Side-chain substitutions in a nanobody directed at glycerol dehydrogenase

The starting design was a nanobody (VHH) that sat against glycerol dehydrogenase from Lactobacillaceae using all three of its complementarity-determining regions (CDRs). The structures and binding outcomes described here were all predicted by computation, and none was measured. Residues are numbered sequentially along each chain, rather than by an antibody scheme.

The target sequence, possibly one domain of the enzyme, was: MVDYNLLLSTPHNFFVAGIGDTLAKWYEMDGITRDKVDQLKAYGQLSRAAAKTIQKILFKDAEQALADLDAGRDTPAFEAVADTIIGLAGEVGGFGGIDGRAAGAHATHNGLSYLPETHAILHGSKVAYGILVQLAETGDDTEIRNLIPFYEKIGLPLNLEDLHVTDQVDEKIKQVAEFAAKPDETFILVDPTLTPAKVADAMTKVEQVTSEPAA

The starting nanobody was: QVQLQESGGGLVQAGGSLTLSCAVSGLTSSNYIMGWFRQAPGKEREFVAAIRVRSGTTYYTDSVKGRFTISRDNAKNTVFLQMNSLKPEDTAVYYCAAVPTVELGNLFDPNSYKYWGQGTQVTVSS

Folding the sequences together gives this model.
Amino acid sequence: MVDYNLLLSTPHNFFVAGIGDTLAKWYEMDGITRDKVDQLKAYGQLSRAAAKTIQKILFKDAEQALADLDAGRDTPAFEAVADTIIGLAGEVGGFGGIDGRAAGAHATHNGLSYLPETHAILHGSKVAYGILVQLAETGDDTEIRNLIPFYEKIGLPLNLEDLHVTDQVDEKIKQVAEFAAKPDETFILVDPTLTPAKVADAMTKVEQVTSEPAA
Amino acid sequence: QVQLQESGGGLVQAGGSLTLSCAVSGLTSSNYIMGWFRQAPGKEREFVAAIRVRSGTTYYTDSVKGRFTISRDNAKNTVFLQMNSLKPEDTAVYYCAAVPTVELGNLFDPNSYKYWGQGTQVTVSS
């Protein structure tokens, strides 16, 4: 099914963005469903299991797959990550319905996309930053810290400076947060009490947590 | 505006060593890749080494592996290329280059790098 030799010609940043977008499948699914796991129907349970498998494979193999891409080498690690990006991400959406499509990471991406300075940054890399914002909003600071070494190793953005947002930062945080918290965006699926202020506080928390020295 | 400034080039006998440095100013992100490329007369620029500044991950072309070491001093925004066991075939103008990590297309392709220094000559006599 997957033509791995064709995928080896993928630009480095496109493959990194693919990893980031695909990683969001777990974090968004978990954000929506963690408090209702016992209530999920059969396809929802399968979708959540597939999303967890995505996280497991990416944490295990993404760094090696990226090195193999850079070297032009078709390896088991490269194939595992490629299959995850191309195939498993779609299964989460297909079986999960609304629970498997989008939440805080994508809503944050959508808000960021209105900032012209982020246009050089690919969709999946902005989504990966949005994972950190969702985790901050739900109080999952430990998981943000667990993700930092992974983001550093493969080149995902950790903060607004990495997204080229360096001036009028407080105003731009507010703008992104207002968009991401809209009732017709998907972040509210994670927190029905979501407000623009909660998202702005989450973005500020990401700046704080990702600026801490490693222990 | 982004500025890259190489230093450390010169004349050295085969088997000798040189250290190149590249000072970087004006970048708006600390999440970038620094690379060294070289160009011998009549040849195209070719990849030598690169480092992911934030993580410290390094890459080398096969012909320099084990002889050259790329390293960084993030406090000074400076990247170094330690060149040991130099050969006449290493004679070239050495360029440092940089690109934000989120914009990198191909690590080995000079066209993927956004910012360039002016180059420093390394000459290895036999």
């Amino acid at each position: 099914m997957v033509d791995y030799n064709l995928l080896l010609s993928t630009p480095h940043n496109f493959f990194v963005a693919g990893i980031g977008d695909t990683l969001a499948k777990w974090y968004e699914m978990d954000g929506i469903t963690r408090d209702k796991v016992d209530q999920l129907k059969a396809y929802g349970q399968l979708s959540r299991a597939a999303a967890k498998t995505i996280q497991k494979i990416l944490f295990k193999d993404a760094e090696q797959a990226l090195a193999d891409l850079d070297a032009g080498r078709d390896t088991p690690a490269f194939e595992a990550v490629a299959d995850t990006i191309i195939g498993l991400a779609g299964e989460v959406g297909g079986f999960g319905g609304i629970d498997g499509r989008a939440a805080g990471a994508h809503a944050t991406h959508n808000g960021l996309s209105y900032l012209p300075e982020t246009h050089a940054i690919l969709h999946g890399s902005k989504v990966a930053y949005g994972i950190l914002v969702q985790l901050a909003e739900t109080g999952d600071d430990t998981e943000i810290r667990n993700l930092i070494p992974f983001y550093e190793k493969i080149g995902l953005p950790l903060n607004l400076e990495d997204l080229h947002v360096t001036d009028q930062v407080d105003e731009k945080i507010k703008q992104v947060a207002e968009f991401a918290a809209k009732p017709d965006e998907t972040f509210i699926l994670v927190d029905p009490t979501l407000t623009p202020a909660k998202v702005a506080d989450a973005m500020t928390k990401v700046e704080q947590v990702t600026s801490e020295p490693a222990a | 505006q982004v500025q890259l400034q190489e230093s450390g080039g010169g004349l050295v006998q085969a088997g000798g060593s040189l250290t190149l440095s590249c000072a970087v100013s004006g970048l708006t992100s600390s999440n970038y890749i620094m690379g060294w490329f070289r160009q011998a007369p009549g040849k195209e620029r070719e990849f030598v080494a690169a480092i992911r500044v934030r993580s410290g991950t390094t890459y080398y072309t096969d012909s320099v592996k084990g002889r050259f070491t790329i390293s960084r001093d993030n406090a000074k925004n400076t990247v170094f290329l330690q060149m040991n066991s130099l050969k006449p075939e290493d004679t070239a103008v050495y360029y440092c280059a940089a690109v934000p990590t989120v914009e990198l297309g191909n690590l080995f392709d000079p066209n993927s790098y956004k910012y360039w220094g002016q180059g420093t000559q390394v000459t290895v006599s036999s």

In CDR1, S29 lay against target E161 and hydrogen-bonded to target D162, which N31 also touched. In CDR2, R52 hydrogen-bonded to target H12, R54 formed a salt bridge with target D162, and both R54 and S55 met target E152. In CDR3, L104 and G105 made backbone-to-backbone hydrogen bonds with target N13 and H12, respectively, while T101, V102, E103 and F108 extended the footprint. Each variant was built on, and compared with, the best design so far, called the reference. Substitutions always refer to the nanobody.

The first variant, L104V, shortened the CDR3 leucine that rested on target H12 and bonded through its backbone to target N13. It was predicted to impair binding. No reliable bound arrangement emerged, so the new contacts are unknown. Valine branches close to the backbone and may have lacked the reach to cover the histidine ring.

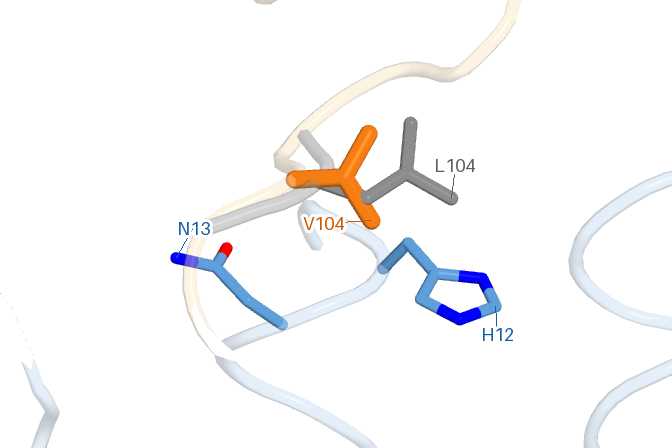
L104V beside target H12 and N13, with the old side chain in gray, the new one in orange and target residues in blue. Each close-up shows one of several predicted models, with close polar atoms joined by dashes; the description keeps to bonds found in a majority of the models.

L104F placed an aromatic ring at the same position, against target H12. This was predicted to be very harmful, and again the nanobody could not be placed with confidence. With a smaller and a larger hydrophobic residue both faring poorly, shape appeared to matter beyond hydrophobicity alone.

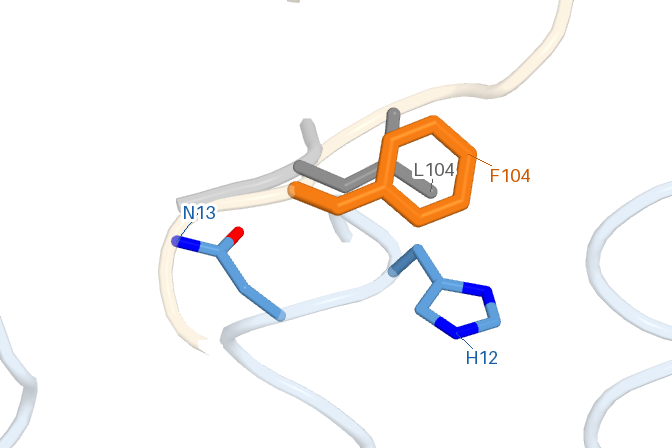
L104F with target H12 and N13.

In CDR2, R54H replaced the arginine that lay along target E152 and paired with target D162. The change was predicted to impair binding severely, and the position of the nanobody became uncertain. Histidine is shorter than arginine and mostly uncharged at neutral pH, so it was probably a poor partner for these acidic helix residues.

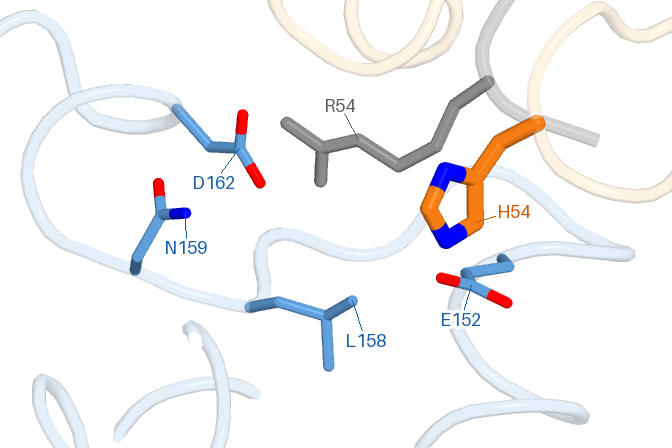
R54H with target E152, L158, N159 and D162.

N31M exchanged the CDR1 asparagine touching target D162 for a longer, nonpolar residue. It was predicted to be harmless but no help, and the reference was retained. Methionine kept that contact and spread over target G155, L156 and P157, so a broader contact did not in itself make a better design.

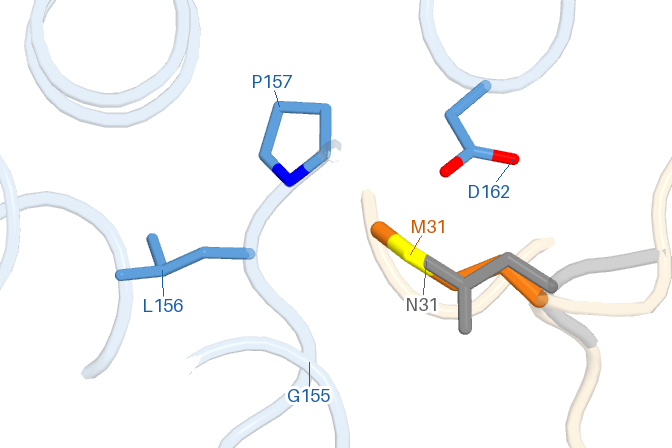
N31M with target G155, L156, P157 and D162.

The next variant combined V102I with L104T. In the reference, V102 sat against target I121 and P157, and L104 against target H12. Together the substitutions were predicted to be strongly harmful, leaving no dependable model of the complex. Threonine shares the short, branched shape of valine and may have been unsuitable at 104 for the same reason, although the effect of V102I could not be separated.

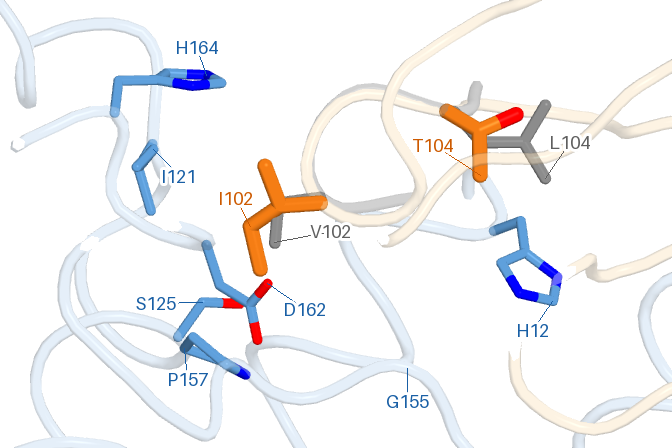
V102I and L104T with target residues including H12, I121 and P157.

V53W introduced a large aromatic residue at a CDR2 position that had no consistent contact with the target. It was predicted to improve binding greatly, and the variant became the reference. The tryptophan also stayed clear of the target, but contacts shifted elsewhere: N31 moved from target D162 to target G155, hydrogen-bonding to its backbone, and the backbone of V102 gained a hydrogen bond to target N13. The bulkier residue may have steadied the neighboring loops, though the contacts do not establish how.

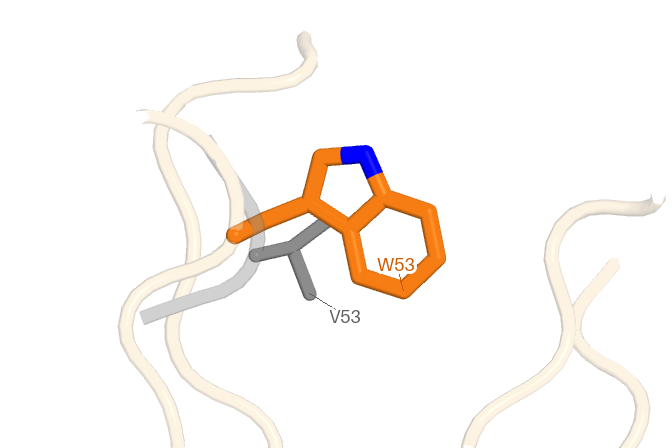
V53W, with no target residue near enough to be drawn.

S55A and E103D were then made together. In the new reference, S55 only grazed target E152 and K153, and E103 made marginal contact with target N13 and H164. The pair was predicted to be helpful and was carried forward with W53. A55 settled against target E152 and K153, whereas D103 merely brushed target N13. A methyl group may have suited the aliphatic stems of those helix residues better than a hydroxyl, but neither substitution was tested alone.

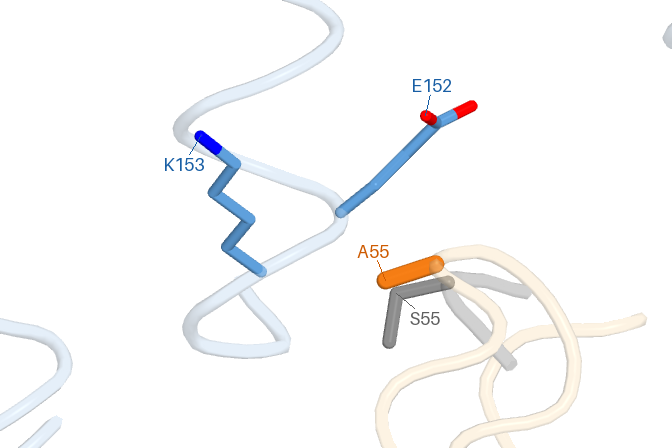
S55A with target E152 and K153.

L104Q and G105Y altered the adjacent residues whose backbones bonded to target N13 and H12. The combination was predicted to impair binding substantially. Both backbone bonds survived and Q104 still lay on target H12, but S29 traded its hydrogen bond to target D162 for one to target E161, and N31 and R52 lost their bonds to the backbone of target G155 and K153. A polar residue at 104, added bulk at 105, or both may have shifted the whole nanobody.

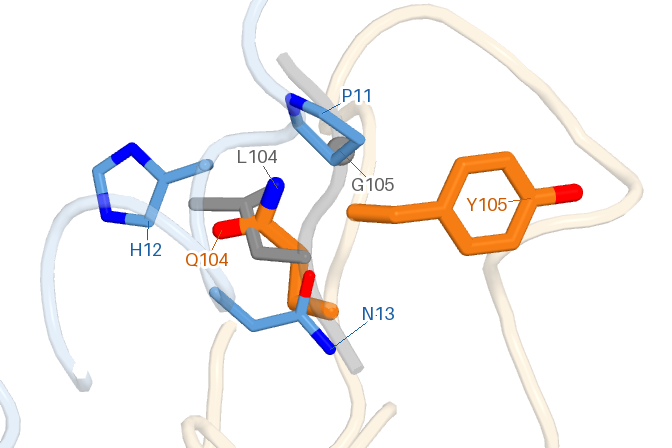
L104Q and G105Y with target P11, H12 and N13.

Another variant paired L104I, at the contact with target H12, with N106R, which replaced an asparagine that touched target D70 and hydrogen-bonded to its backbone. This was predicted to be highly harmful. I104 retained the contacts of leucine, but R106 turned to the backbone of target S9, and the bonds from N31 and R52 to the target backbone disappeared. Arginine may have been too long to serve at target D70 despite its complementary charge, and the isoleucine may also have contributed.

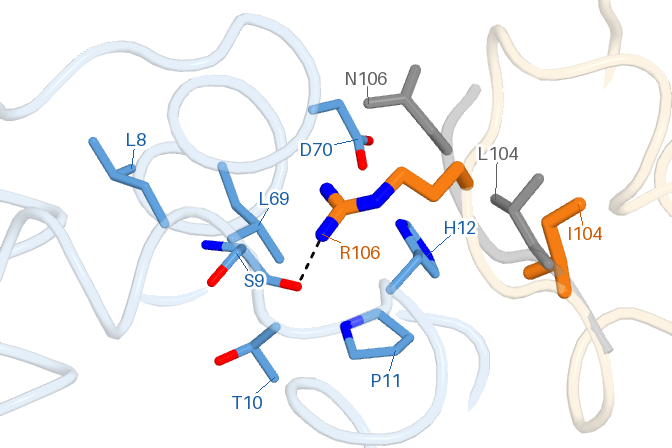
L104I and N106R with target residues including S9, H12 and D70.

R52D and D103Y changed CDR2 and CDR3 at once. R52 had hydrogen-bonded to target H12 and the backbone of target K153 while lying against target K153 and I154, whereas D103 had scarcely reached target N13. Binding was predicted to be greatly impaired. Y103 met target A120, I121 and H164, hydrogen-bonding to the last, but D52 kept only a glancing contact with target E152. Losing the bridging arginine and placing a negative charge near a glutamate plausibly outweighed anything the tyrosine offered.

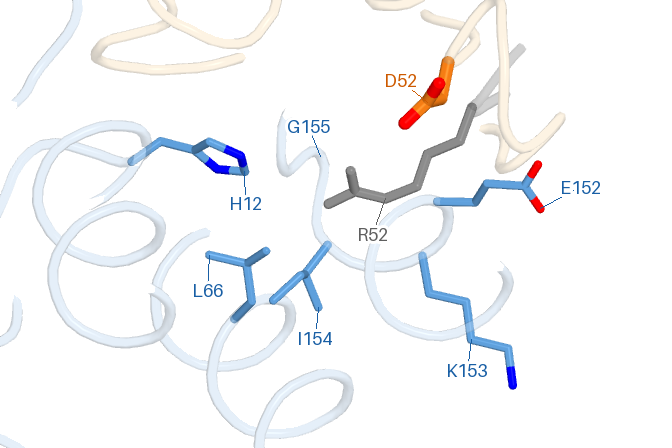
R52D with target residues including H12, E152, K153 and I154.

R54K was combined with T101D. R54 had lain against target E152 and L158 and formed the salt bridge with target D162, while T101 had touched target G155 and hydrogen-bonded to its backbone. The variant was predicted to impair binding markedly. K54 contacted only target E152, and D101 stayed against target G155 without the hydrogen bond. Lysine preserved the charge but perhaps not the reach or geometry of arginine, and aspartate, which cannot donate a side-chain hydrogen bond, may have sat poorly by the target backbone.

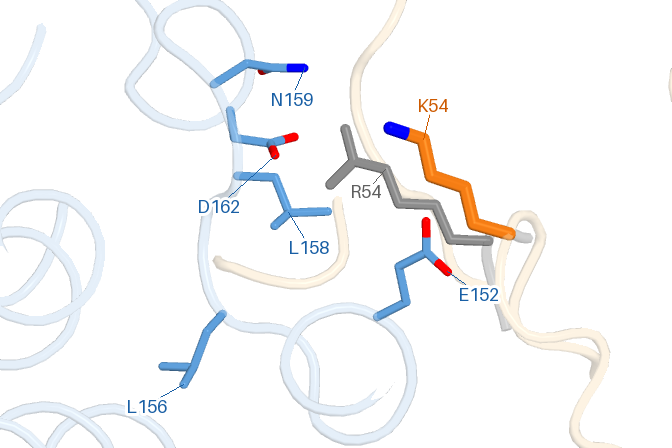
R54K with target residues including E152, L158 and D162.

L104I was next paired with L107F, changing the leucines that rested on target H12 and D70, respectively. These substitutions were predicted to be harmful. I104 again kept the original contacts and F107 touched both target D70 and H12, but R52 lost its hold on target K153 and I154. The ring may have crowded the area around target H12, or isoleucine may have seated the loop differently.

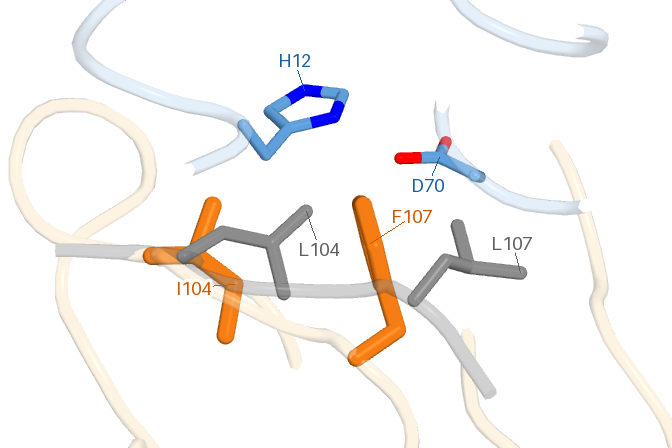
L104I and L107F with target H12 and D70.

T101A and P110R replaced the threonine bonded to the backbone of target G155 and a CDR3 proline with no lasting target contact. This pair was predicted to improve binding and joined the earlier substitutions in the reference. A101 remained against target G155 without the hydrogen bond, and R110 stayed away from the target. The threonine hydroxyl was thus dispensable in this setting, but the contacts did not explain the gain or show which substitution produced it.

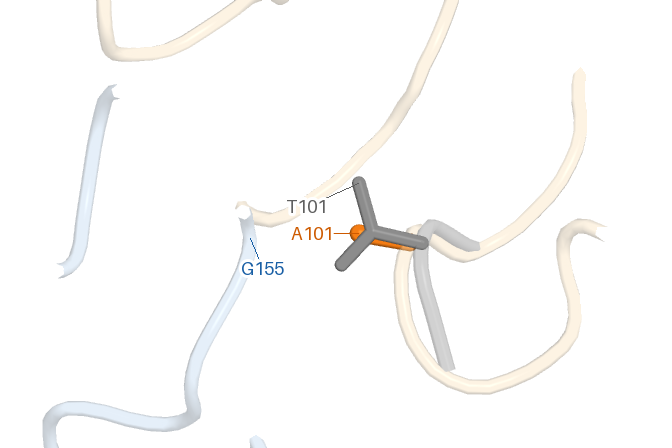
T101A with target G155.

L104A cut the side chain covering target H12 back to a methyl group. It was predicted to be very harmful. A104 made only faint contact with target H12 and N13, and the backbone bond to N13 was gone, as were the bonds from S29 to target D162 and from N31 to target G155. These distant losses from a single substitution suggested that the leucine helped to position the entire nanobody.

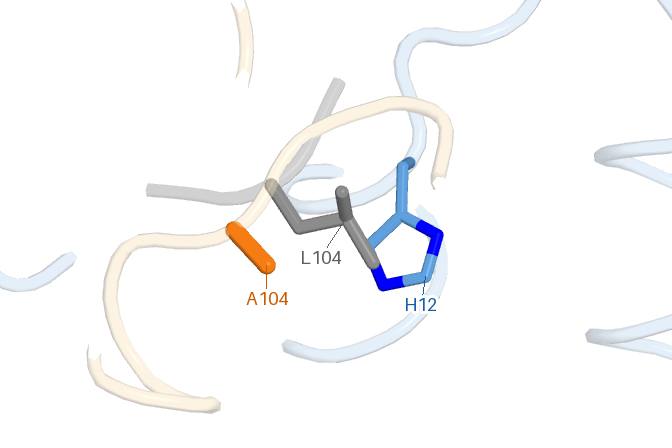
L104A with target H12.

R54S put a small polar residue in place of the arginine that reached target E152, L158 and D162. This was predicted to impair binding. S54 still touched target E152, but the salt bridge and the contact with target L158 were lost. Together with the histidine and lysine variants, the result pointed to a need for both the length and the charged guanidinium group of arginine.

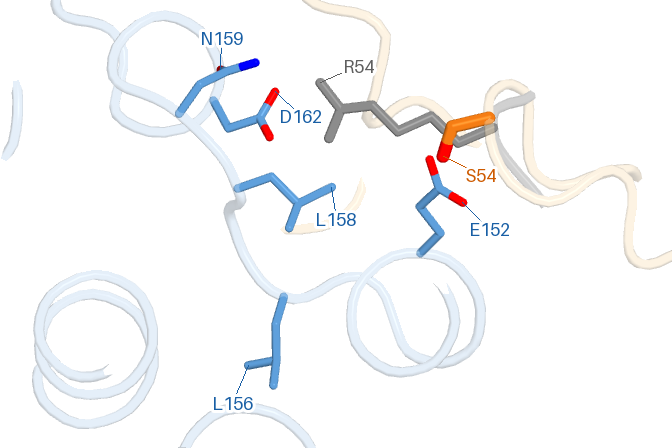
R54S with target residues including E152, L158 and D162.

A101L and L107F enlarged the alanine against target G155 and the leucine that touched target D70 and bonded to it through its own backbone. The variant was predicted to be severely harmful. Both new residues kept their partners, but the backbone bond at 107 was lost, N31 left target G155 and R52 no longer lay against target K153. R54 gained a salt bridge with target E152, which did not compensate. Extra bulk at either position may have pushed neighboring residues off the target.

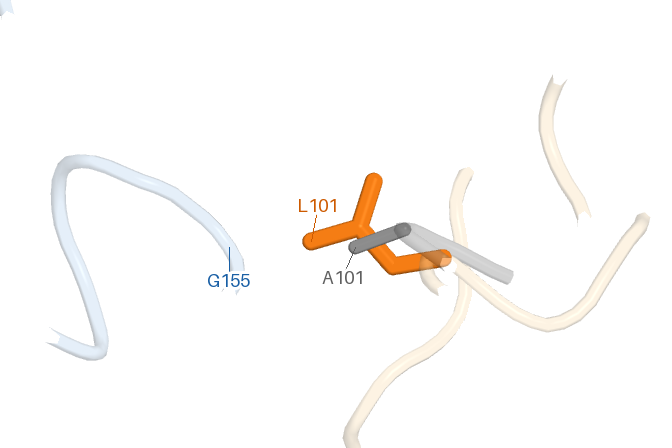
A101L with target G155.

T28P was combined with L104A, altering a CDR1 threonine that just reached target E161 and the leucine on target H12. The pair was predicted to impair binding greatly. P28 remained as peripheral as the threonine, A104 only skimmed target H12 and N13, and S29 and N31 again lost their hydrogen bonds. Since L104A alone had behaved similarly, it was probably sufficient to explain the outcome.

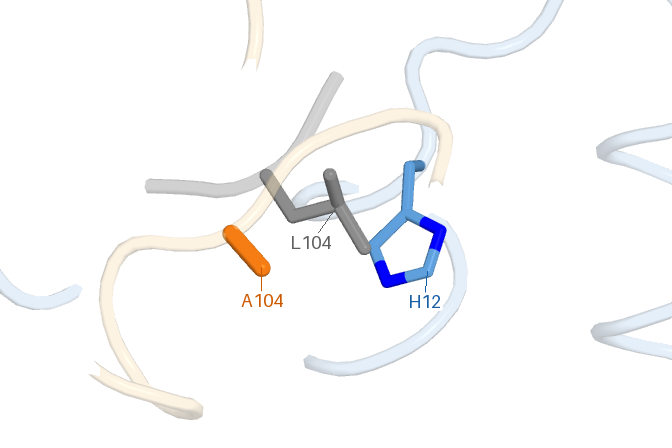
L104A with target H12.

The best design overall carried V53W, S55A, T101A, E103D and P110R. It was predicted to bind far better than the starting nanobody, and its interface was modelled with confidence.

Its sequence was: QVQLQESGGGLVQAGGSLTLSCAVSGLTSSNYIMGWFRQAPGKEREFVAAIRWRAGTTYYTDSVKGRFTISRDNAKNTVFLQMNSLKPEDTAVYYCAAVPAVDLGNLFDRNSYKYWGQGTQVTVSS

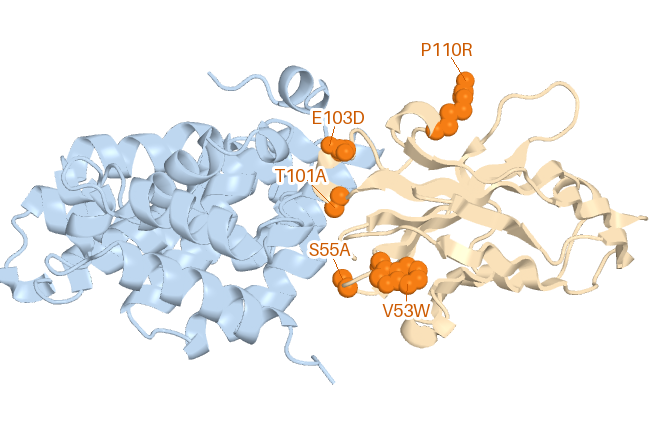
The final complex, with the target in pale blue, the nanobody in pale orange and the side chains that differ from the start as orange spheres.

Taken together, the predictions favored a binder that held target H12 and N13 with the backbone of CDR3 residues 102, 104 and 105, and covered H12 with leucine at 104. They favored arginine at 52, bridging target H12 and the helix at K153 and I154, and arginine at 54, reaching target L158 and D162. The small polar S29 and N31 bonded to target D162 and G155, while N106, L107 and F108 gathered around target D70. Alanine suited the close approaches at 55 and 101, although each was tested only with a second substitution. Tryptophan at 53 was strongly favored without itself touching the target. The changes to avoid, on these predictions, were replacing L104, even with another hydrophobic residue, and giving up R54 and its salt bridge. Less certainly, because the evidence came from paired substitutions, they also argued against negative charge at 52 or 101 and larger side chains at 101 and 105 to 107.